The target, a DUF3310 domain-containing protein: MKEKSYEQVLEEFNDVDKINNPSHYKGKFGLEAIEVVKNFAFGLEGIEGFYWGNAIKYMLRFQKKNGLEDLKKARKNLDWLIEEMENEE

The starting design, a 75-residue minibinder: GPEEQARREALQVLSDAISKSTPENARTLAKVHEILAQAKDPDVALDQIRKAILKNPNFTHEDIEAIVQAIFIRF

Predicted structure:
């Protein structure tokens, strides 16, 4: 992404909106993280859908928010999802 | 403020889901609504939501999508 004066202007302009429209969930081409989750969360129900949704959330936002810590949270949710699927069979 | 607006928007998503859900699942969604309404620490709130969902394994795909969407808005 461009780093110079254009992005500096956007950052100043977006500071007021960070809470309302978190930039860490908006992709480079305007696709939002929740749209990705909804598009691919076909039939996951109950706790599995919760773990999957959170894992994807952290995977999509880590570079703009919490970095390695978000990757660890994604891993934890993925581990929980795997455990649920293993216990079902 | 902006934080309060995000909180209200997340709670609205859950309110809409409650109106469309079964009575049993609506009770769990209402508990999630209360957790998000009073949340101060995202990690604590997410753990409380996880436990509430675990107590009701009959959630539909739509109920879970509403919870995840509200979390995206709130946190």
């Amino acid at each position: 992404m461009k780093e110079k004066s254009y992005e500096q202007v956007l950052e100043e302009f977006n500071d007021v909106d960070k809470i309302n429209n978190p930039s860490h969930y908006k992709g480079k081409f305007g696709l939002e993280a929740i749209e990705v989750v909804k598009n691919f969360a076909f039939g996951l129900e109950g706790i599995e859908g919760f773990y999957w949704g959170n894992a994807i959330k952290y995977m999509l936002r880590f570079q703009k928010k919490n970095g390695l810590e978000d990757l660890k949270k994604a891993r934890k949710n993925l581990d929980w999802l795997i455990e649920e699927m293993e216990n079902e069979e | 403020g902006p934080e309060e607006q995000a909180r209200r928007e997340a709670l609205q998503v859950l309110s809409d889901a409650i109106s469309k859900s079964t009575p049993e699942n609506a009770r769990t969604l209402a508990k999630v609504h209360e957790i998000l309404a009073q949340a101060k620490d995202p990690d604590v709130a997410l753990d409380q939501i996880r436990k509430a969902i675990l107590k009701n394994p009959n959630f539909t795909h739509e109920d879970i999508e509403a919870i995840v969407q509200a979390i995206f808005i709130r946190f």

The site on the target was mostly helical. At its middle lay F50, with I47, Y51 and W80 nearby, along with the glycines G46, G49 and G53, whose lack of side chains lets a partner approach closely. Target residues Y25, A33, I34, V37 and K57 formed another, largely hydrophobic patch, and the lysines K38, K65 and K73 offered polar contacts.

The binder met this surface mainly with its third and fourth helices. Helix 3 carried D43, L46, I49, R50, I53 and L54, and helix 4 carried H61, I64, E65, I67, V68, Q69, I71 and F72. All structures and binding outcomes described here were computed rather than measured. Each mutant was made from the running best, initially the starting design, and compared with it.

The binder carrying D43W was predicted to bind far more weakly than the running best. Binder D43, in helix 3, had formed a salt bridge with target K73, and with tryptophan there the binder could not be placed reliably on the target. The mutation removed a negative charge and added a bulky ring at once, so either could have been responsible. Aspartate was retained.

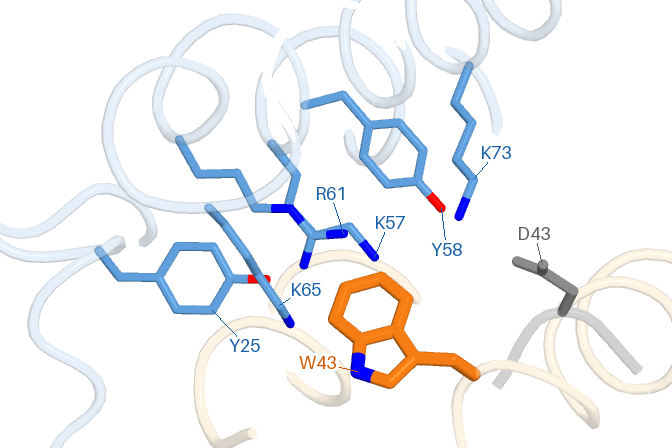
D43W laid onto the earlier design's pose near target K57, Y58 and K73, with the old side chain gray, the new one orange and target residues blue. In every panel, a dashed line is a polar contact in that particular model; the text follows the consensus of the predictions, so the two can differ.

Judged against the running best, L46A diminished predicted binding. The leucine, also in helix 3, had rested against target F50, whereas the alanine mutant had no dependable modelled position on the target. A methyl group was probably too small to fill the space beside that aromatic ring, and the mutation was dropped.

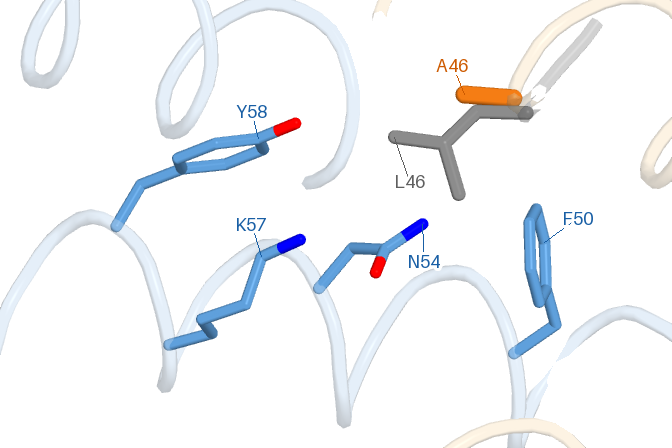
L46A with target F50, N54, K57 and Y58.

Next came A6E, and predicted affinity was maintained. Binder A6, in helix 1, had made no consistent contact with the target, and glutamate only grazed target P22. A charge at the fringe of an interface can remain surrounded by water, which may explain why it mattered so little. The running best was unchanged.

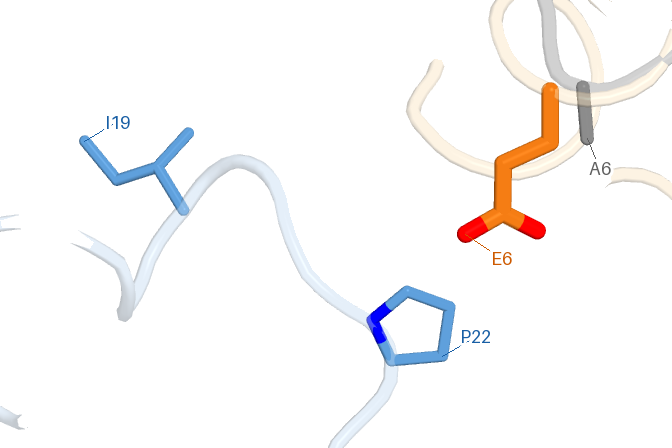
A6E with target I19 and P22.

L46I had no appreciable effect on computed binding and was not adopted. Isoleucine lay against target F50, as leucine had. Taken with the alanine result, this suggested that binder position 46 needed hydrophobic bulk but could accept a different branching pattern.

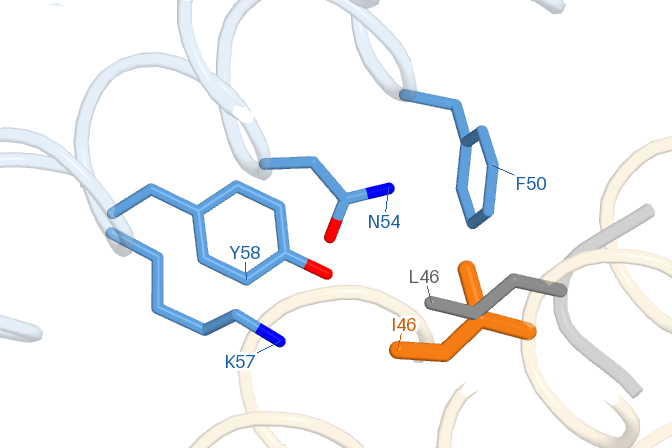
L46I with target F50, N54, K57 and Y58.

With A6L, the binder roughly matched the running best in predicted binding. Neither alanine nor leucine held a steady contact with the target from this helix 1 position. A larger hydrophobic side chain generally helps only when it has a surface to cover, and this one apparently found none. Alanine stayed.

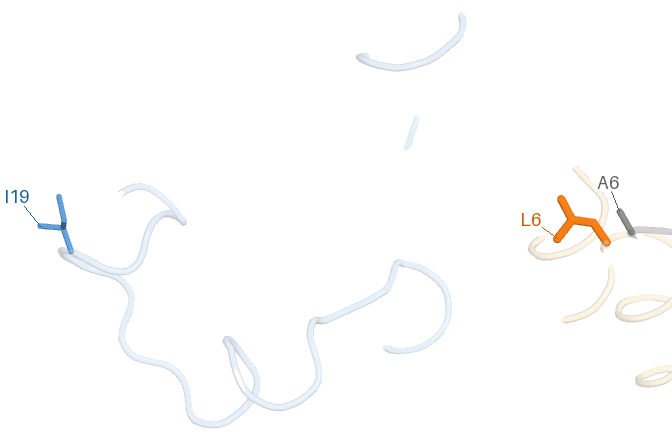
A6L with target I19.

Relative to the running best, Q69M brought no real change in modelled binding. The glutamine, in helix 4, had packed against target I34 and hydrogen-bonded to target K38. Methionine kept the packing and gave up the hydrogen bond, so that bond was perhaps worth little, or was offset by a more hydrophobic contact. The mutation was not kept.

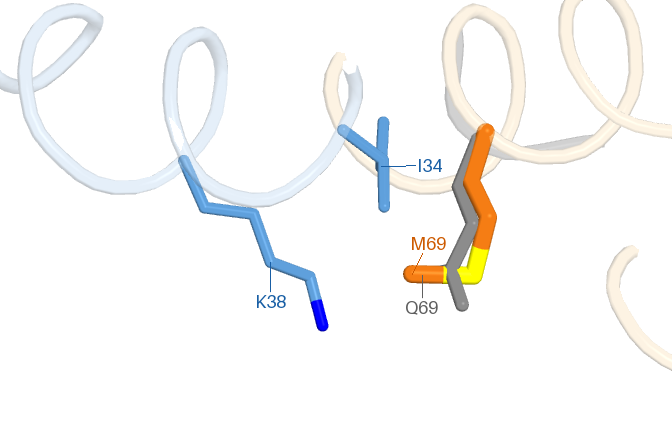
Q69M with target I34 and K38.

I53L followed, and predicted affinity worsened sharply. From helix 3, the isoleucine had fitted against target G46, I47 and F50, but the leucine mutant yielded no trustworthy arrangement of the complex and was discarded. The two side chains are the same size and differ in where they branch, so shape was the likely issue. Exchanging them had been harmless at binder position 46, a reminder that how conservative a mutation is depends on its surroundings.

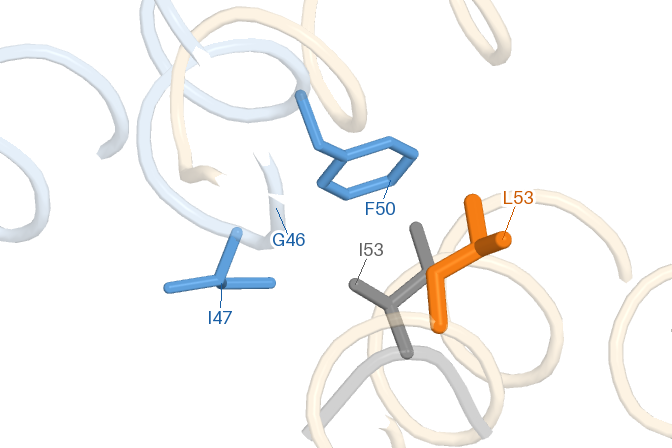
I53L laid onto the earlier design's pose, with target G46, I47 and F50.

P2R left predicted binding about where it was. The proline, at the start of helix 1, had only brushed target V16 and N20, and arginine found no lasting partner. This end of the binder seemed to contribute little to the interface, and the running best stood.

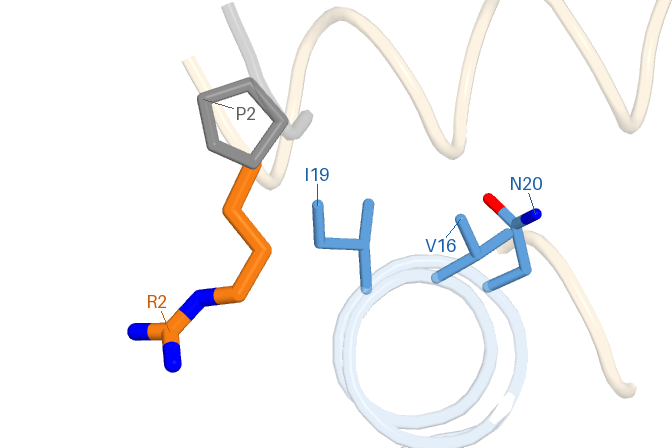
P2R with target V16, I19 and N20.

The mutant carrying A6V was expected to bind about as well as the running best. Unlike alanine, valine packed against target I19, while elsewhere binder H61 lost its packing against target F42. Glutamate, leucine and valine had thus all been neutral at binder position 6, even when a new contact appeared. A6V was not carried forward.

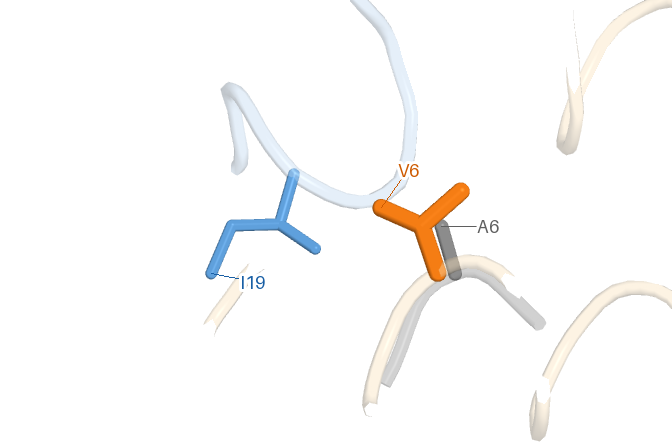
A6V with target I19.

Judged against the running best, V68L improved predicted binding and was carried forward. Both side chains sat against target G53 from helix 4. A glycine leaves a shallow hollow on a helix surface, and the longer leucine plausibly filled it more completely; leucine also favors helical structure more than valine does. The contacts alone did not explain the gain, since no new partner appeared, and binder L46 and H61 lost their packing against target F50 and F42, respectively.

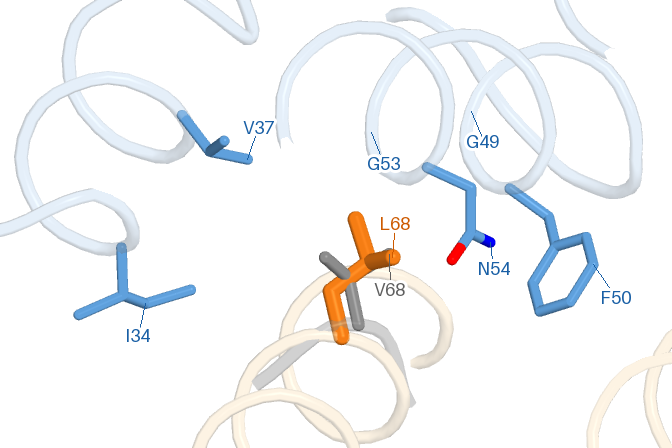
V68L with target G53 and nearby I34, V37, G49 and F50.

F72I was then made on the V68L design, and computed affinity held level. The phenylalanine, in helix 4, had covered target Y25, A33, I34, V37 and K57. Isoleucine reached all of these except V37, and binder E65 gained packing against target K38. The patch evidently did not require an aromatic ring, but the mutation offered no advantage and was set aside.

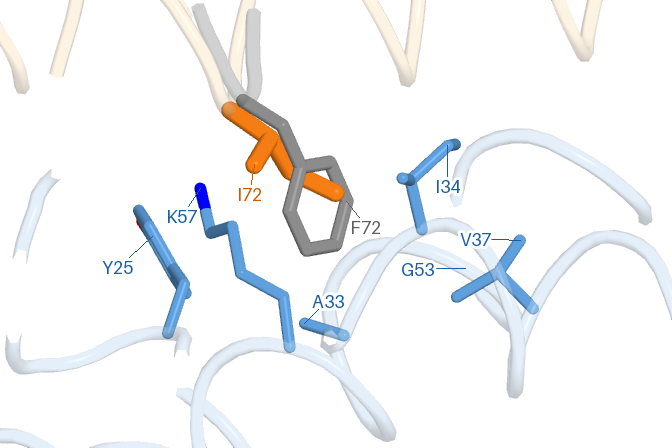
F72I with target Y25, A33, I34, V37 and K57.

R50I greatly weakened predicted binding. Binder R50, in helix 3, had lain against the target's aromatic F50, Y51 and W80. Isoleucine kept those partners and added target I47, and binder L68 gained a contact with target F50, so the contacts did not account for the loss. One possibility is that arginine's long chain and flat, positively charged tip suited the aromatic rings in a way a short, branched hydrocarbon could not. Arginine was retained.

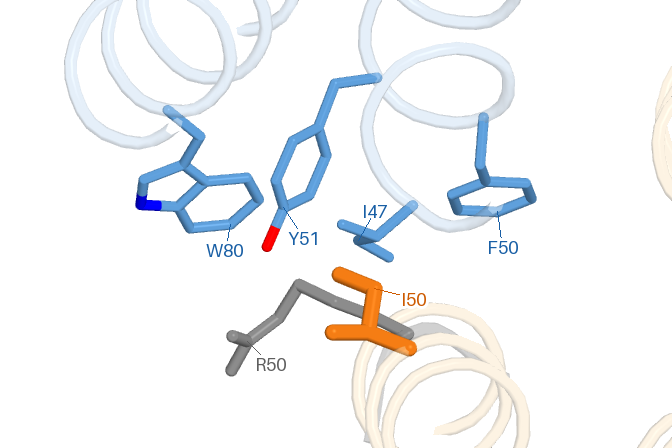
R50I with target I47, F50, Y51 and W80.

The binder bearing L54G was on a par with the running best in modelled binding. The helix 3 leucine had packed against target I47, which glycine scarcely reached. Elsewhere, binder F59 took up packing against target G46 as binder I53 lost it, and binder E65 gained contact with target K38. Either the leucine contributed little or these shifts compensated for it. The mutation was not adopted.

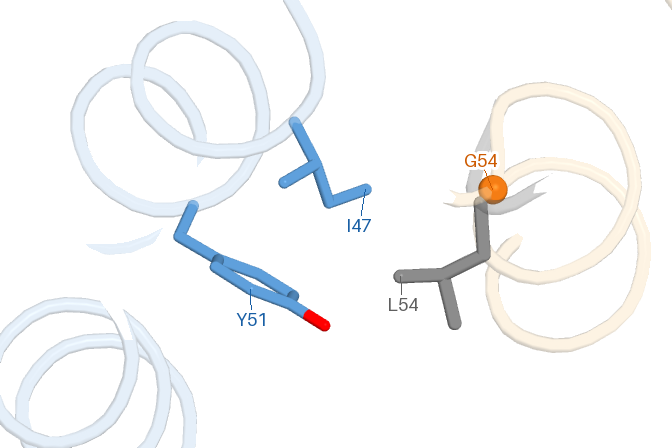
L54G with target I47 and Y51.

Compared with the running best, E9Q conferred essentially no change in predicted binding. Binder E9, in helix 1, had both packed against and hydrogen-bonded to target N20, whereas glutamine made no persistent contact. That interaction with a target loop therefore looked dispensable. Glutamate remained in place.

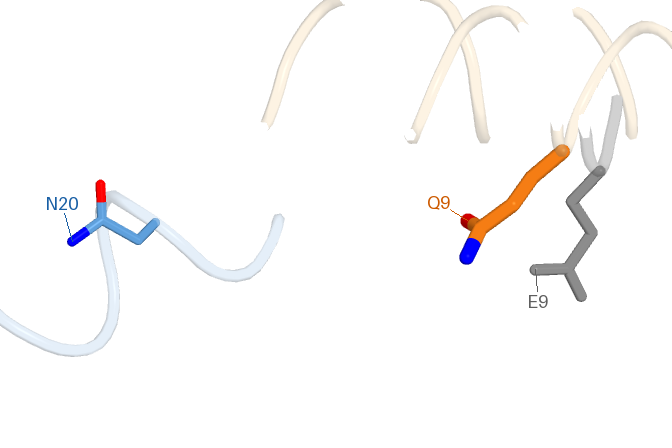
E9Q with target N20.

Next came E65M, and predicted affinity improved. In the running best, this helix 4 glutamate had only skimmed target K38 and A41, while methionine packed against both. Binder H61 also gained packing against target L44, and binder I64 against target E45. Glutamate might seem the natural partner for a lysine, but much of a lysine side chain is hydrocarbon, and together with the alanine's methyl group it probably made a better surface for methionine. E65M joined V68L in the running best.

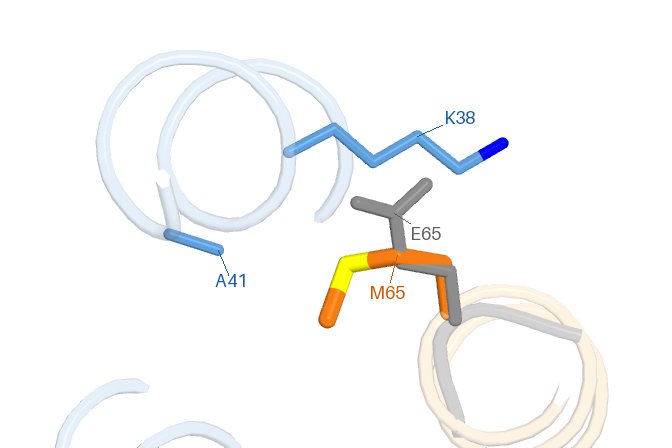
E65M with target K38 and A41.

H61F weakened computed binding and was dropped. Histidine, at the start of helix 4, had nestled against target A41, G43 and L44 and hydrogen-bonded to the backbone of L44. Phenylalanine kept only the contacts with A41 and G43, and binder I64 lost its packing against target E45. A phenyl ring has no nitrogen with which to bond to a backbone, which likely explains at least part of the loss.

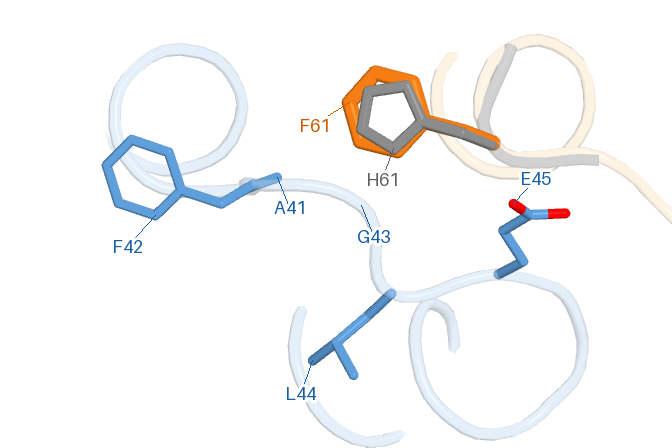
H61F with target A41, F42, G43, L44 and E45.

Carrying E9S, the binder was predicted to bind about as strongly as the running best. By this point binder E9 made only glancing contact with target I19 and N20. Serine formed a hydrogen bond to N20, while binder F75 lost a backbone hydrogen bond to target H24. As with E9Q, a change in bonding to N20 made little overall difference, and the mutation was not kept.

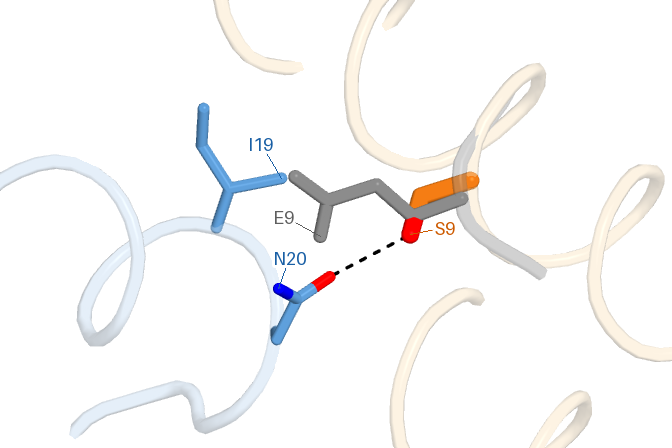
E9S with target I19 and N20.

Set against the running best, T60R made no notable difference to expected binding. The threonine, in the binder loop before helix 4, had lightly touched target E45 and G46. Arginine merely grazed E45 and formed no salt bridge despite the opposite charge, and binder I64 lost packing against target E45 and F50. Threonine stayed.

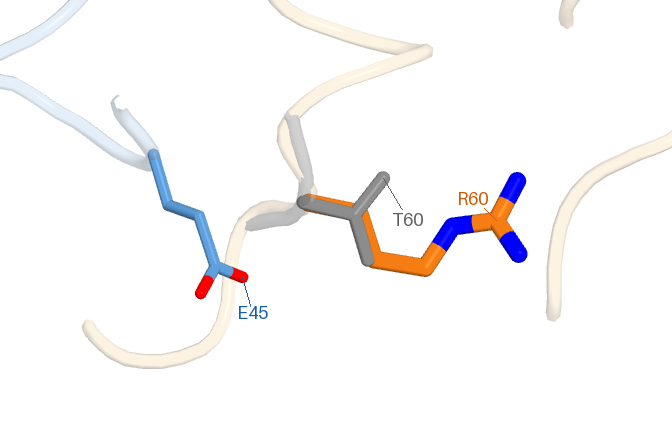
T60R with target E45.

F72M followed, and predicted affinity rose, so the mutation was kept. Methionine contacted the same target residues as phenylalanine had: Y25, A33, I34, V37 and K57. The partners alone therefore did not explain the improvement. A flexible, unbranched chain may have conformed to this patch better than either the rigid ring or the shorter, branched isoleucine, although isoleucine was tried before E65M was present.

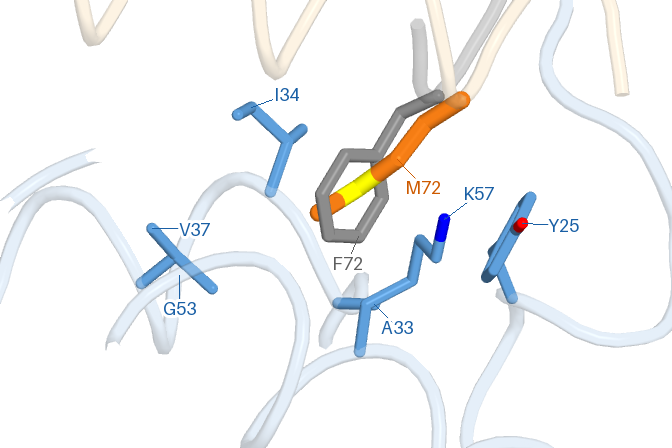
F72M with target Y25, A33, I34, V37 and K57.

The best design overall combined E65M, V68L and F72M, all in helix 4. It was predicted to bind far better than the starting design, and its interface was modelled with confidence.

Its sequence: GPEEQARREALQVLSDAISKSTPENARTLAKVHEILAQAKDPDVALDQIRKAILKNPNFTHEDIMAILQAIMIRF

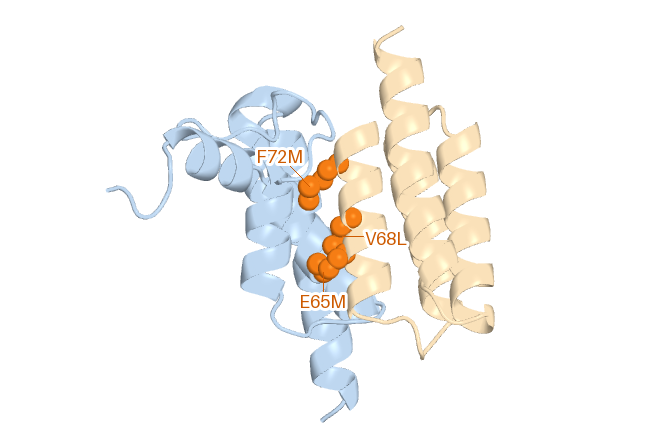
The whole final complex, with the target pale blue, the binder pale orange and the binder's changed side chains M65, L68 and M72 as orange spheres.

Overall, the predictions favored a binder that surrounded target F50 with hydrophobic side chains from helices 3 and 4, here I49, I53, I64, I67 and I71. Along helix 4, they preferred fairly long aliphatic side chains: methionine at 65 against target K38 and A41, leucine at 68 over target G53, and methionine at 72 in the patch around target Y25 and I34. In helix 3, they preferred isoleucine to leucine at 53 and accepted either at 46.

They also favored keeping certain polar residues on the binder: D43 for its salt bridge to target K73, R50 against the target's aromatic F50, Y51 and W80, and H61 for its hydrogen bond to the backbone of target L44. The changes to avoid, by these predictions, were hydrophobic replacements like those tried at these positions, shrinking binder position 46 to alanine, and shifting the branch point at 53. Binder positions 2, 6, 9, 54, 60 and 69 tolerated the mutations tried, but none of those mutations improved predicted binding.